Designing a minibinder for L-threonylcarbamoyladenylate synthase

The starting design is a 74-residue minibinder with three helices, set against a bacterial L-threonylcarbamoyladenylate synthase. Nothing here was assayed: all structures and effects on binding are a model's predictions.

Target sequence: MSVVDILATGGRDTVERPRRVLGAGGVVLLPTDSGYGLAVSPEHDDAIDRLFVLKQRPRQRNLPVMVDSPVRLSPLGVRIGEGARRLLESDLMPGPLTVVLGFGHEGPCSWLQGRREVAVRIPSDPFMLSLLHAAGPLLVTSANLHGLPTMQTVPEILLQLAREPALAVDGGRREAVPSSLVNCAVEPPVIEREGIVSDSRIREILG

Starting binder sequence: DEFAKELIASLKKRYALVKEEIEKLEKNEGNWTEEEKEKYERYKKLLKIHAAMIKYYKEHGSDYEGFSPEYYNN

The binder's first two helices lie along the target's Glu156 to Glu164, where a helix runs into a loop. The second also reaches toward the target's Leu145 and Leu148. A binder loop meets the target's Phe52, Val53 and Arg59, and the third helix touches its His146 to Leu148. Each mutant carries substitutions in the binder and is compared with the template, the best design so far.

What happens with tyrosine in place of Arg42 and arginine in place of His50, both in the second helix?

Result: The pair is predicted to be harmless, with no gain, so the template stays. Tyr42 trades a salt bridge with the target's Glu156 for a hydrogen bond to Gln160. His50 bonded to the target's backbone at Gln160, while the longer Arg50 also reaches Leu159 and Leu161. Gains and losses may cancel.

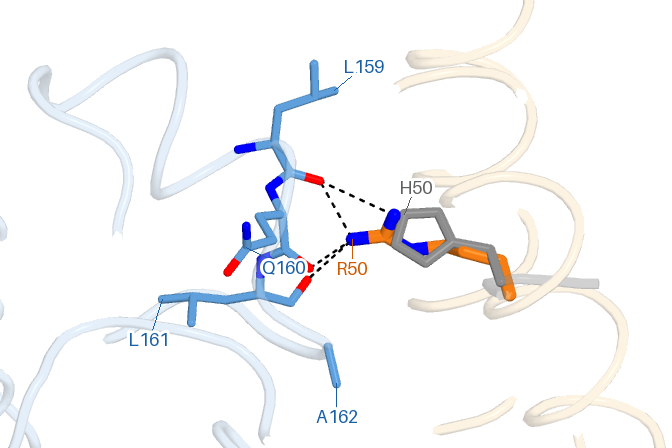
Arginine in place of His50 near the target's Leu159 to Ala162, with the old side chain gray, the new one orange and target residues blue. Throughout, dashed lines are the polar contacts of just the one model drawn; the discussion ignores those that don't recur across predictions.

What if arginine in place of His50 comes with methionine in place of Leu7, in the first helix?

Result: This mutant ranks worse. Met7 keeps leucine's contact with the target's Arg163 and adds Val53, and Arg50 bonds as before. However, the binder's Leu11, Tyr57 and Tyr64 lose nonpolar contacts, which may outweigh the additions.

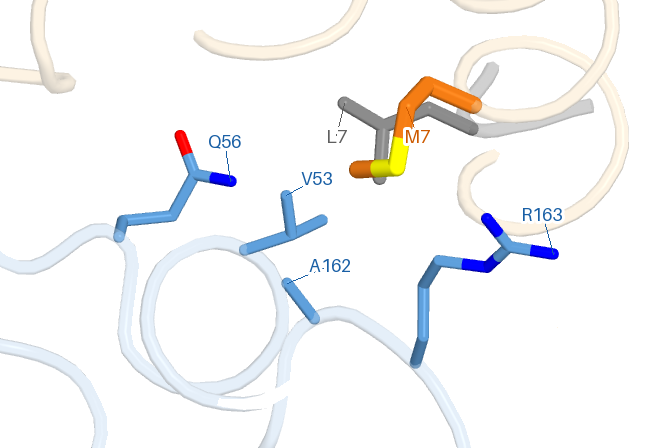
Methionine in place of Leu7, with the target's Val53, Gln56, Ala162 and Arg163.

How does methionine in place of Leu7 fare with aspartate in place of Ser68, in the loop?

Result: The ranking is about level, and the template stays. Met7 again reaches the target's Val53, while neither side chain at 68 holds the target. The binder's Phe67 gains contact with the target's Gln56, but polar links to Arg59 are lost. Methionine seems tolerable here.

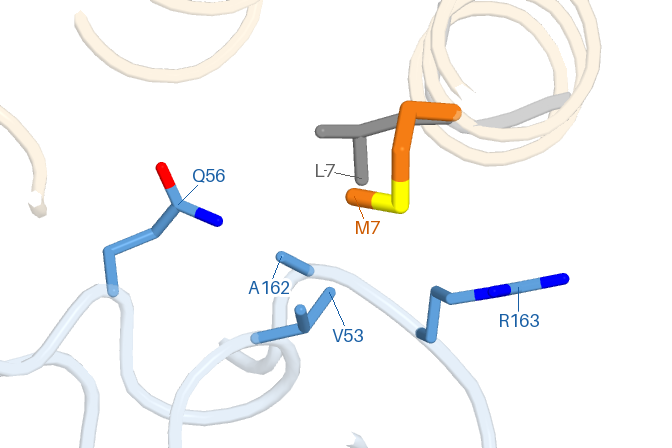
Methionine in place of Leu7, beside the target's Val53 and Arg163.

What follows from tryptophan in place of Glu6 and phenylalanine in place of Tyr43?

Result: The pair is predicted to be very harmful, and the model cannot place the binder reliably. Tryptophan cannot replace Glu6's salt bridge with the target's Arg163, a plausible cost. Phenylalanine keeps the ring that lay against the target's Leu159, but its lack of a hydroxyl could also matter.

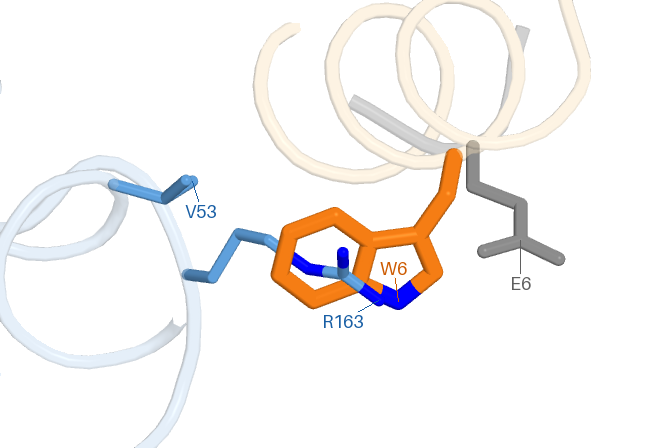
Tryptophan in place of Glu6, drawn in the template's pose with the target's Val53 and Arg163.

Can the first helix take methionine in place of Arg14 and asparagine in place of Leu17?

Result: The mutant ranks far worse, with no dependable binding position. Arg14 offered a hydrogen bond to the backbone of the target's Leu161 and a salt bridge to Glu164, and methionine can supply neither. Polar asparagine is probably also a poor partner for the target's Leu159, which Leu17 covered.

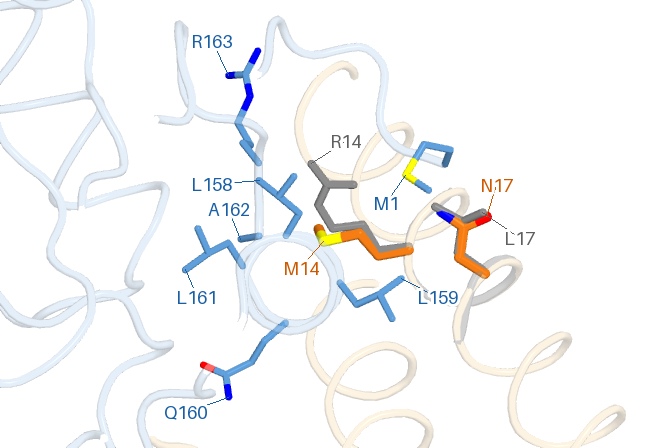
Methionine in place of Arg14 and asparagine in place of Leu17, drawn in the template's pose near the target's Leu158 to Arg163.

What about phenylalanine in place of Glu35 and leucine in place of Ile49, in the second helix?

Result: These are computed to be strongly unfavorable, leaving the pose uncertain. Glu35 only grazed the target's Arg173, and Ile49 rested against Leu148. Losing a charge or changing side-chain branching could matter, but such modest contacts do not explain so large a drop.

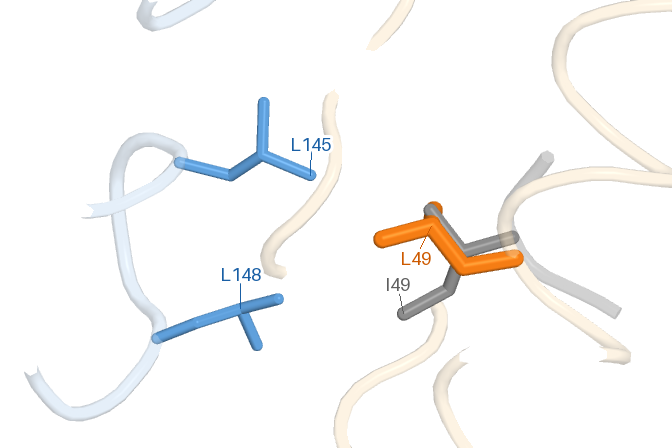
Leucine in place of Ile49, with the target's Leu145 and Leu148.

How does the binder respond to tyrosine in place of Val18 and glutamate in place of Tyr64?

Result: It ranks much worse, and its placement is unresolved. Tyr64 lay against the target's Phe52 and Val53 and hydrogen-bonded to Arg59, so glutamate would bring charge to a nonpolar patch. Tyrosine may also be too bulky where Val18 met the target's Leu159.

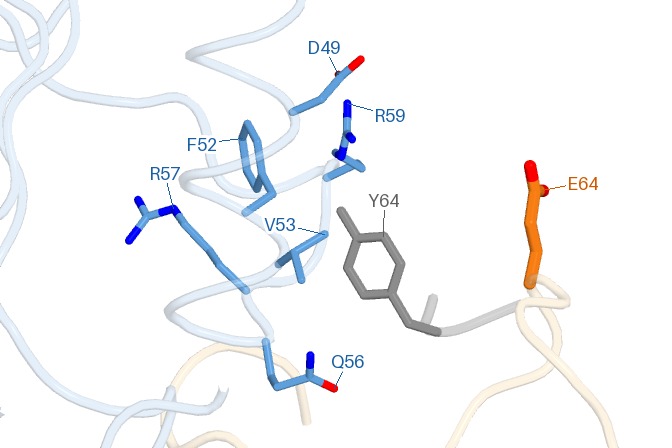
Glutamate in place of Tyr64, drawn in the template's pose near the target's Phe52, Val53 and Arg59.

What comes of tryptophan in place of Leu11 and serine in place of Tyr57?

Result: The pair is predicted to be helpful, and this mutant becomes the template. Leu11 touched only the target's Ala162, whereas the broad tryptophan ring also reaches Leu145 and Leu161. Ser57 gives up tyrosine's contact and hydrogen bond with the target's Gln56. Elsewhere, the binder's Tyr43 and Leu46 gain contact with the target's Glu156 and Met151, respectively. Fuller nonpolar burial is a plausible reason for the gain, though the substitutions are not separated.

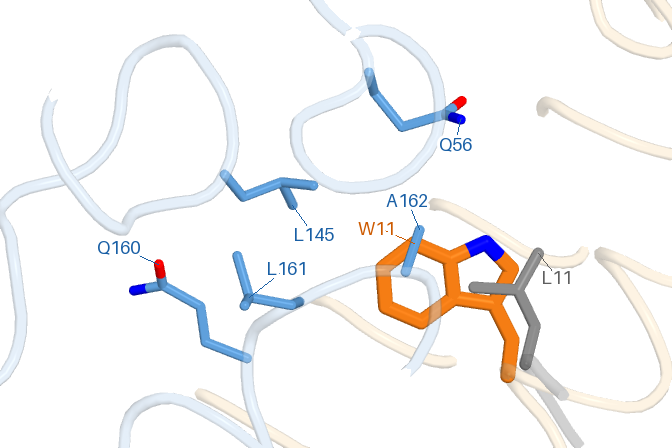
Tryptophan in place of Leu11, among the target's Leu145, Leu161 and Ala162.

What is the effect of proline in place of Lys13 and lysine in place of Glu65?

Result: It is computed to be highly unfavorable, and no trustworthy pose emerges. Both old residues only brushed the target in this template. Proline may disrupt the first helix because it lacks a backbone amide hydrogen, and Lys65 would put positive charge near the target's Arg59.

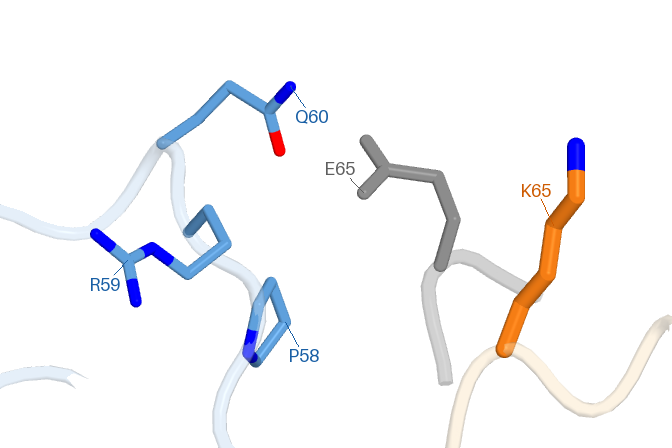
Lysine in place of Glu65, drawn in the template's pose with the target's Pro58, Arg59 and Gln60.

What happens with leucine in place of Trp11 and aspartate in place of Tyr71, in the third helix?

Result: The mutant ranks worse. Leu11 keeps the target's Ala162 but loses Leu145 and Leu161, and the contacts recently gained by the binder's Tyr43 and Leu46 disappear. Position 71 has no lasting target contact either way. This supports a role for tryptophan, although Asp71 could contribute indirectly.

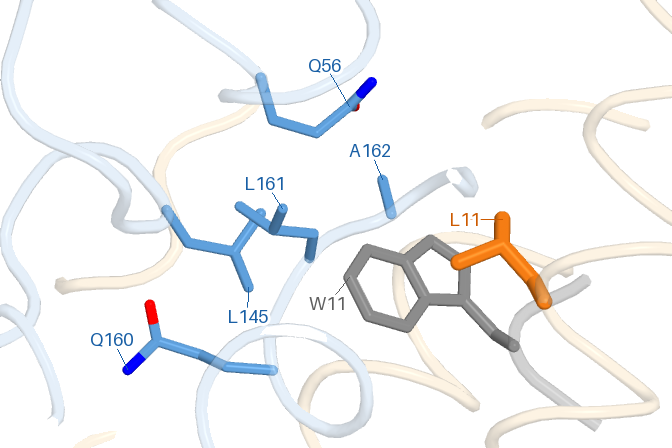
Leucine in place of Trp11, with the target's Leu145, Leu161 and Ala162.

How do methionine in place of Leu7 and valine in place of Pro69 fare together?

Result: They are predicted to be very harmful, with the binder's position left in doubt. Leu7 only skimmed the target around Val53 and Arg163, and Pro69 had no persistent contact, so contacts explain little. Proline's rigid ring may help set the start of the third helix.

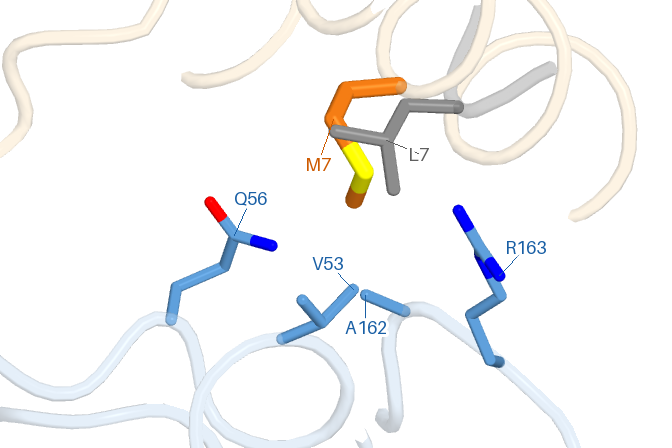
Methionine in place of Leu7, near the target's Gln56, Ala162 and Arg163.

What about arginine in place of His50 with lysine in place of Glu70?

Result: This mutant ranks far worse and has no reliable pose. His50 bonded to the backbone of the target's Leu159 in this template, while Glu70 made no regular contact. Arginine was tolerated in an earlier mutant, but might be crowded now that the binder's Trp11 occupies nearby space. Lys70 cannot be ruled out.

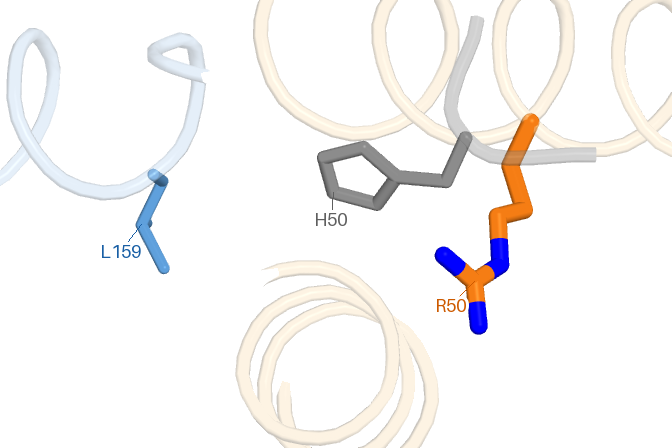
Arginine in place of His50, drawn in the template's pose beside the target's Leu159.

What follows from glutamate in place of Arg14 and asparagine in place of Leu46?

Result: The pair is computed to be strongly unfavorable, and the model settles on no clear arrangement. Arg14 bonded to the target's backbone at Leu158, Leu161 and Arg163. Glutamate cannot donate those bonds and would sit near the target's acidic Glu164. Asn46 also removes a nonpolar partner for the target's Met151 and Gln160.

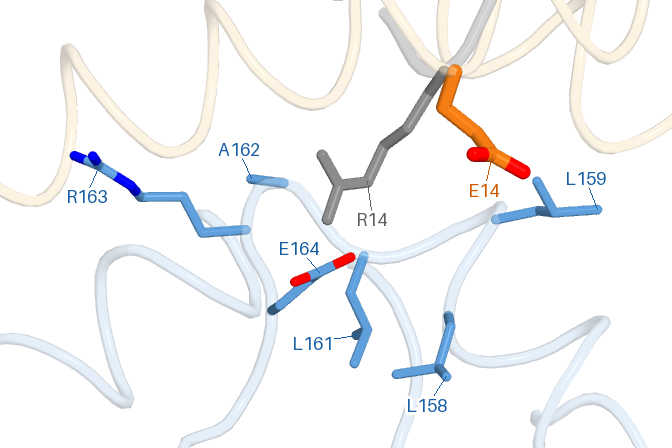
Glutamate in place of Arg14, drawn in the template's pose near the target's Leu158, Leu161, Arg163 and Glu164.

How does the design do with asparagine in place of Gly66, in the loop, and lysine in place of Glu70?

Result: It ranks better and becomes the template. Neither position holds the target before or after. Nearby, the binder's Tyr64 gains contact with the target's Phe52 and Val53, and Glu65 bonds to the backbone of Arg59, although the binder's Met53 loses the target's Leu145. The benefit may be indirect, perhaps through a better-seated loop.

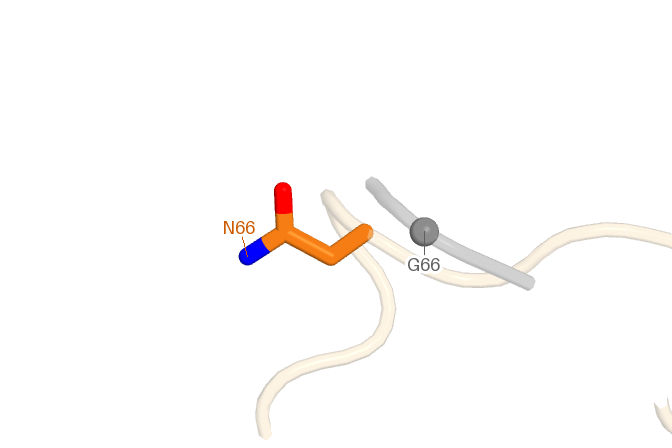
Asparagine in place of Gly66, with no target residue near enough to draw.

What comes of glutamine in place of Glu2 and valine in place of Pro69?

Result: The pair is predicted to be very harmful. Position 2 stays clear of the target. In this template Pro69 rests against the target's His146 and Gly147, and valine loses that fit. The binder's Tyr64 also leaves the target's Phe52 and Val53, suggesting that proline helps position the loop.

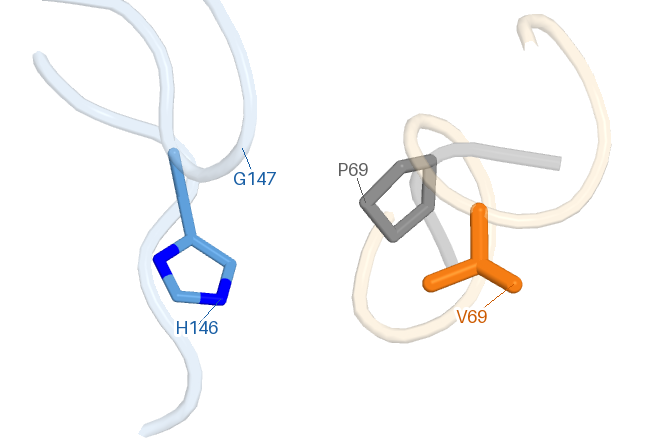
Valine in place of Pro69, with the target's His146 and Gly147.

On this template, what is the effect of methionine in place of Leu7 with valine in place of Pro69?

Result: The mutant ranks much worse. Met7 keeps the target's Arg163 and adds Ala162, but Val69 again loses His146 and Gly147. Every mutant with Val69 drops sharply, whereas Met7 was once tolerated, making the loss of proline the likelier cause.

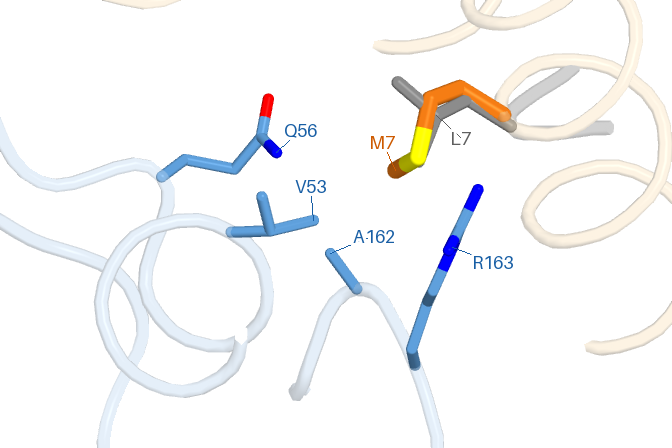
Methionine in place of Leu7, alongside the target's Ala162 and Arg163.

What happens with tyrosine in place of Arg14 and methionine in place of Leu17?

Result: These are computed to be highly unfavorable, and the binder adopts a different pose. Arg14's backbone hydrogen bonds and salt bridge to the target's Glu164 vanish, and Tyr14 lies against Leu148 and Gln160 instead. Met17 keeps the target's Leu159 but loses Met1. The shift suggests that arginine anchors the first helix.

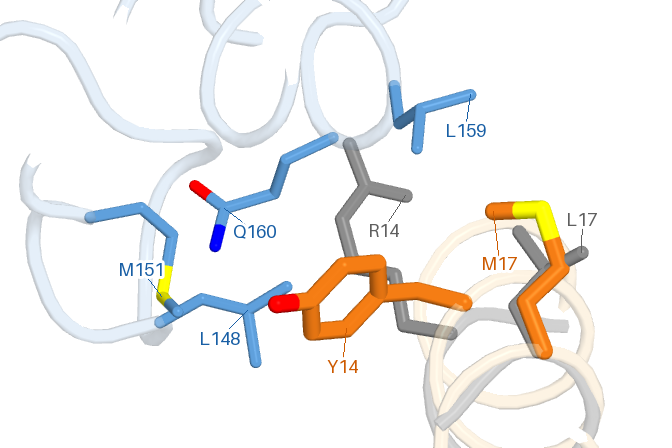
Tyrosine in place of Arg14 and methionine in place of Leu17, with the old binder overlaid on the mutant's pose near the target's Leu148, Leu159 and Gln160.

How does the binder respond to tyrosine in place of Ser10 and asparagine in place of Arg42?

Result: It ranks far worse. Ser10 bonded to the backbone of the target's Ala162, while Tyr10 bonds at Leu161. Asn42 reduces the salt bridge with the target's Glu156 to a hydrogen bond and loses Met151. The binder's Phe3, Glu6 and Leu7 all lose contacts, so the bulky tyrosine may be displacing the first helix.

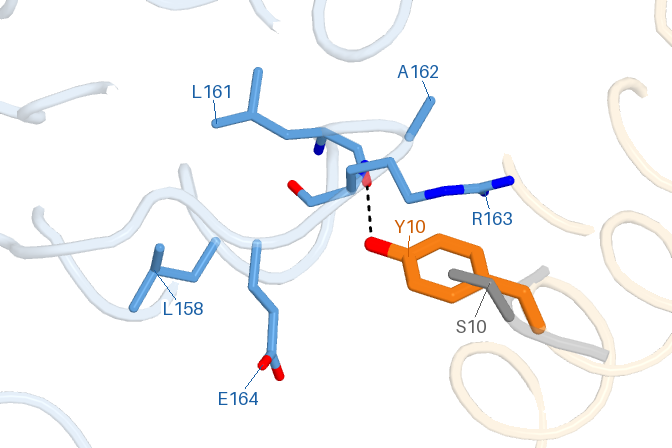
Tyrosine in place of Ser10, near the target's Leu161, Ala162 and Arg163.

The best design overall carries tryptophan in place of Leu11, serine in place of Tyr57, asparagine in place of Gly66 and lysine in place of Glu70. It ranks far better than the start, with a confidently predicted interface.

Final binder sequence: DEFAKELIASWKKRYALVKEEIEKLEKNEGNWTEEEKEKYERYKKLLKIHAAMIKYSKEHGSDYENFSPKYYNN

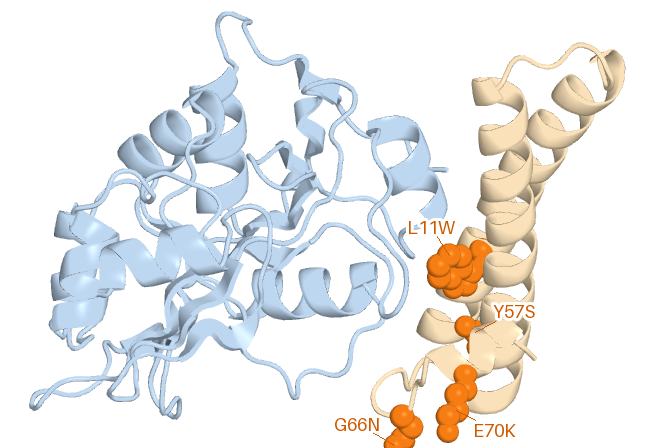
The whole final complex, with the target pale blue, the binder pale orange and side chains that differ from the start as orange spheres.

Because substitutions came in pairs, the lessons for single positions are inferences. The predictions favor arginine at binder position 14, bonding to the target's backbone at Leu158 and Leu161 and pairing with Glu164. They favor tryptophan at 11, spanning the target's Leu145, Leu161 and Ala162, with small serine at 10 and histidine at 50 bonding to nearby target backbone.

Around this center, the favored binder has nonpolar Leu17 and Val18 against the target's Leu159, Leu46 against Met151 and Ile49 against Leu148. Its Glu6 and Arg42 complement the target's Arg163 and Glu156. Its aromatic Tyr64 covers the target's Phe52 and Val53, and its Pro69 meets His146 and Gly147, with Asn66 and Lys70 perhaps helping indirectly.

The predictions argue most consistently against replacing the binder's Arg14 or Pro69. They also discourage proline within the first helix, bulk at position 10, polar or charged residues facing nonpolar patches, and positive charge beside the target's Arg59.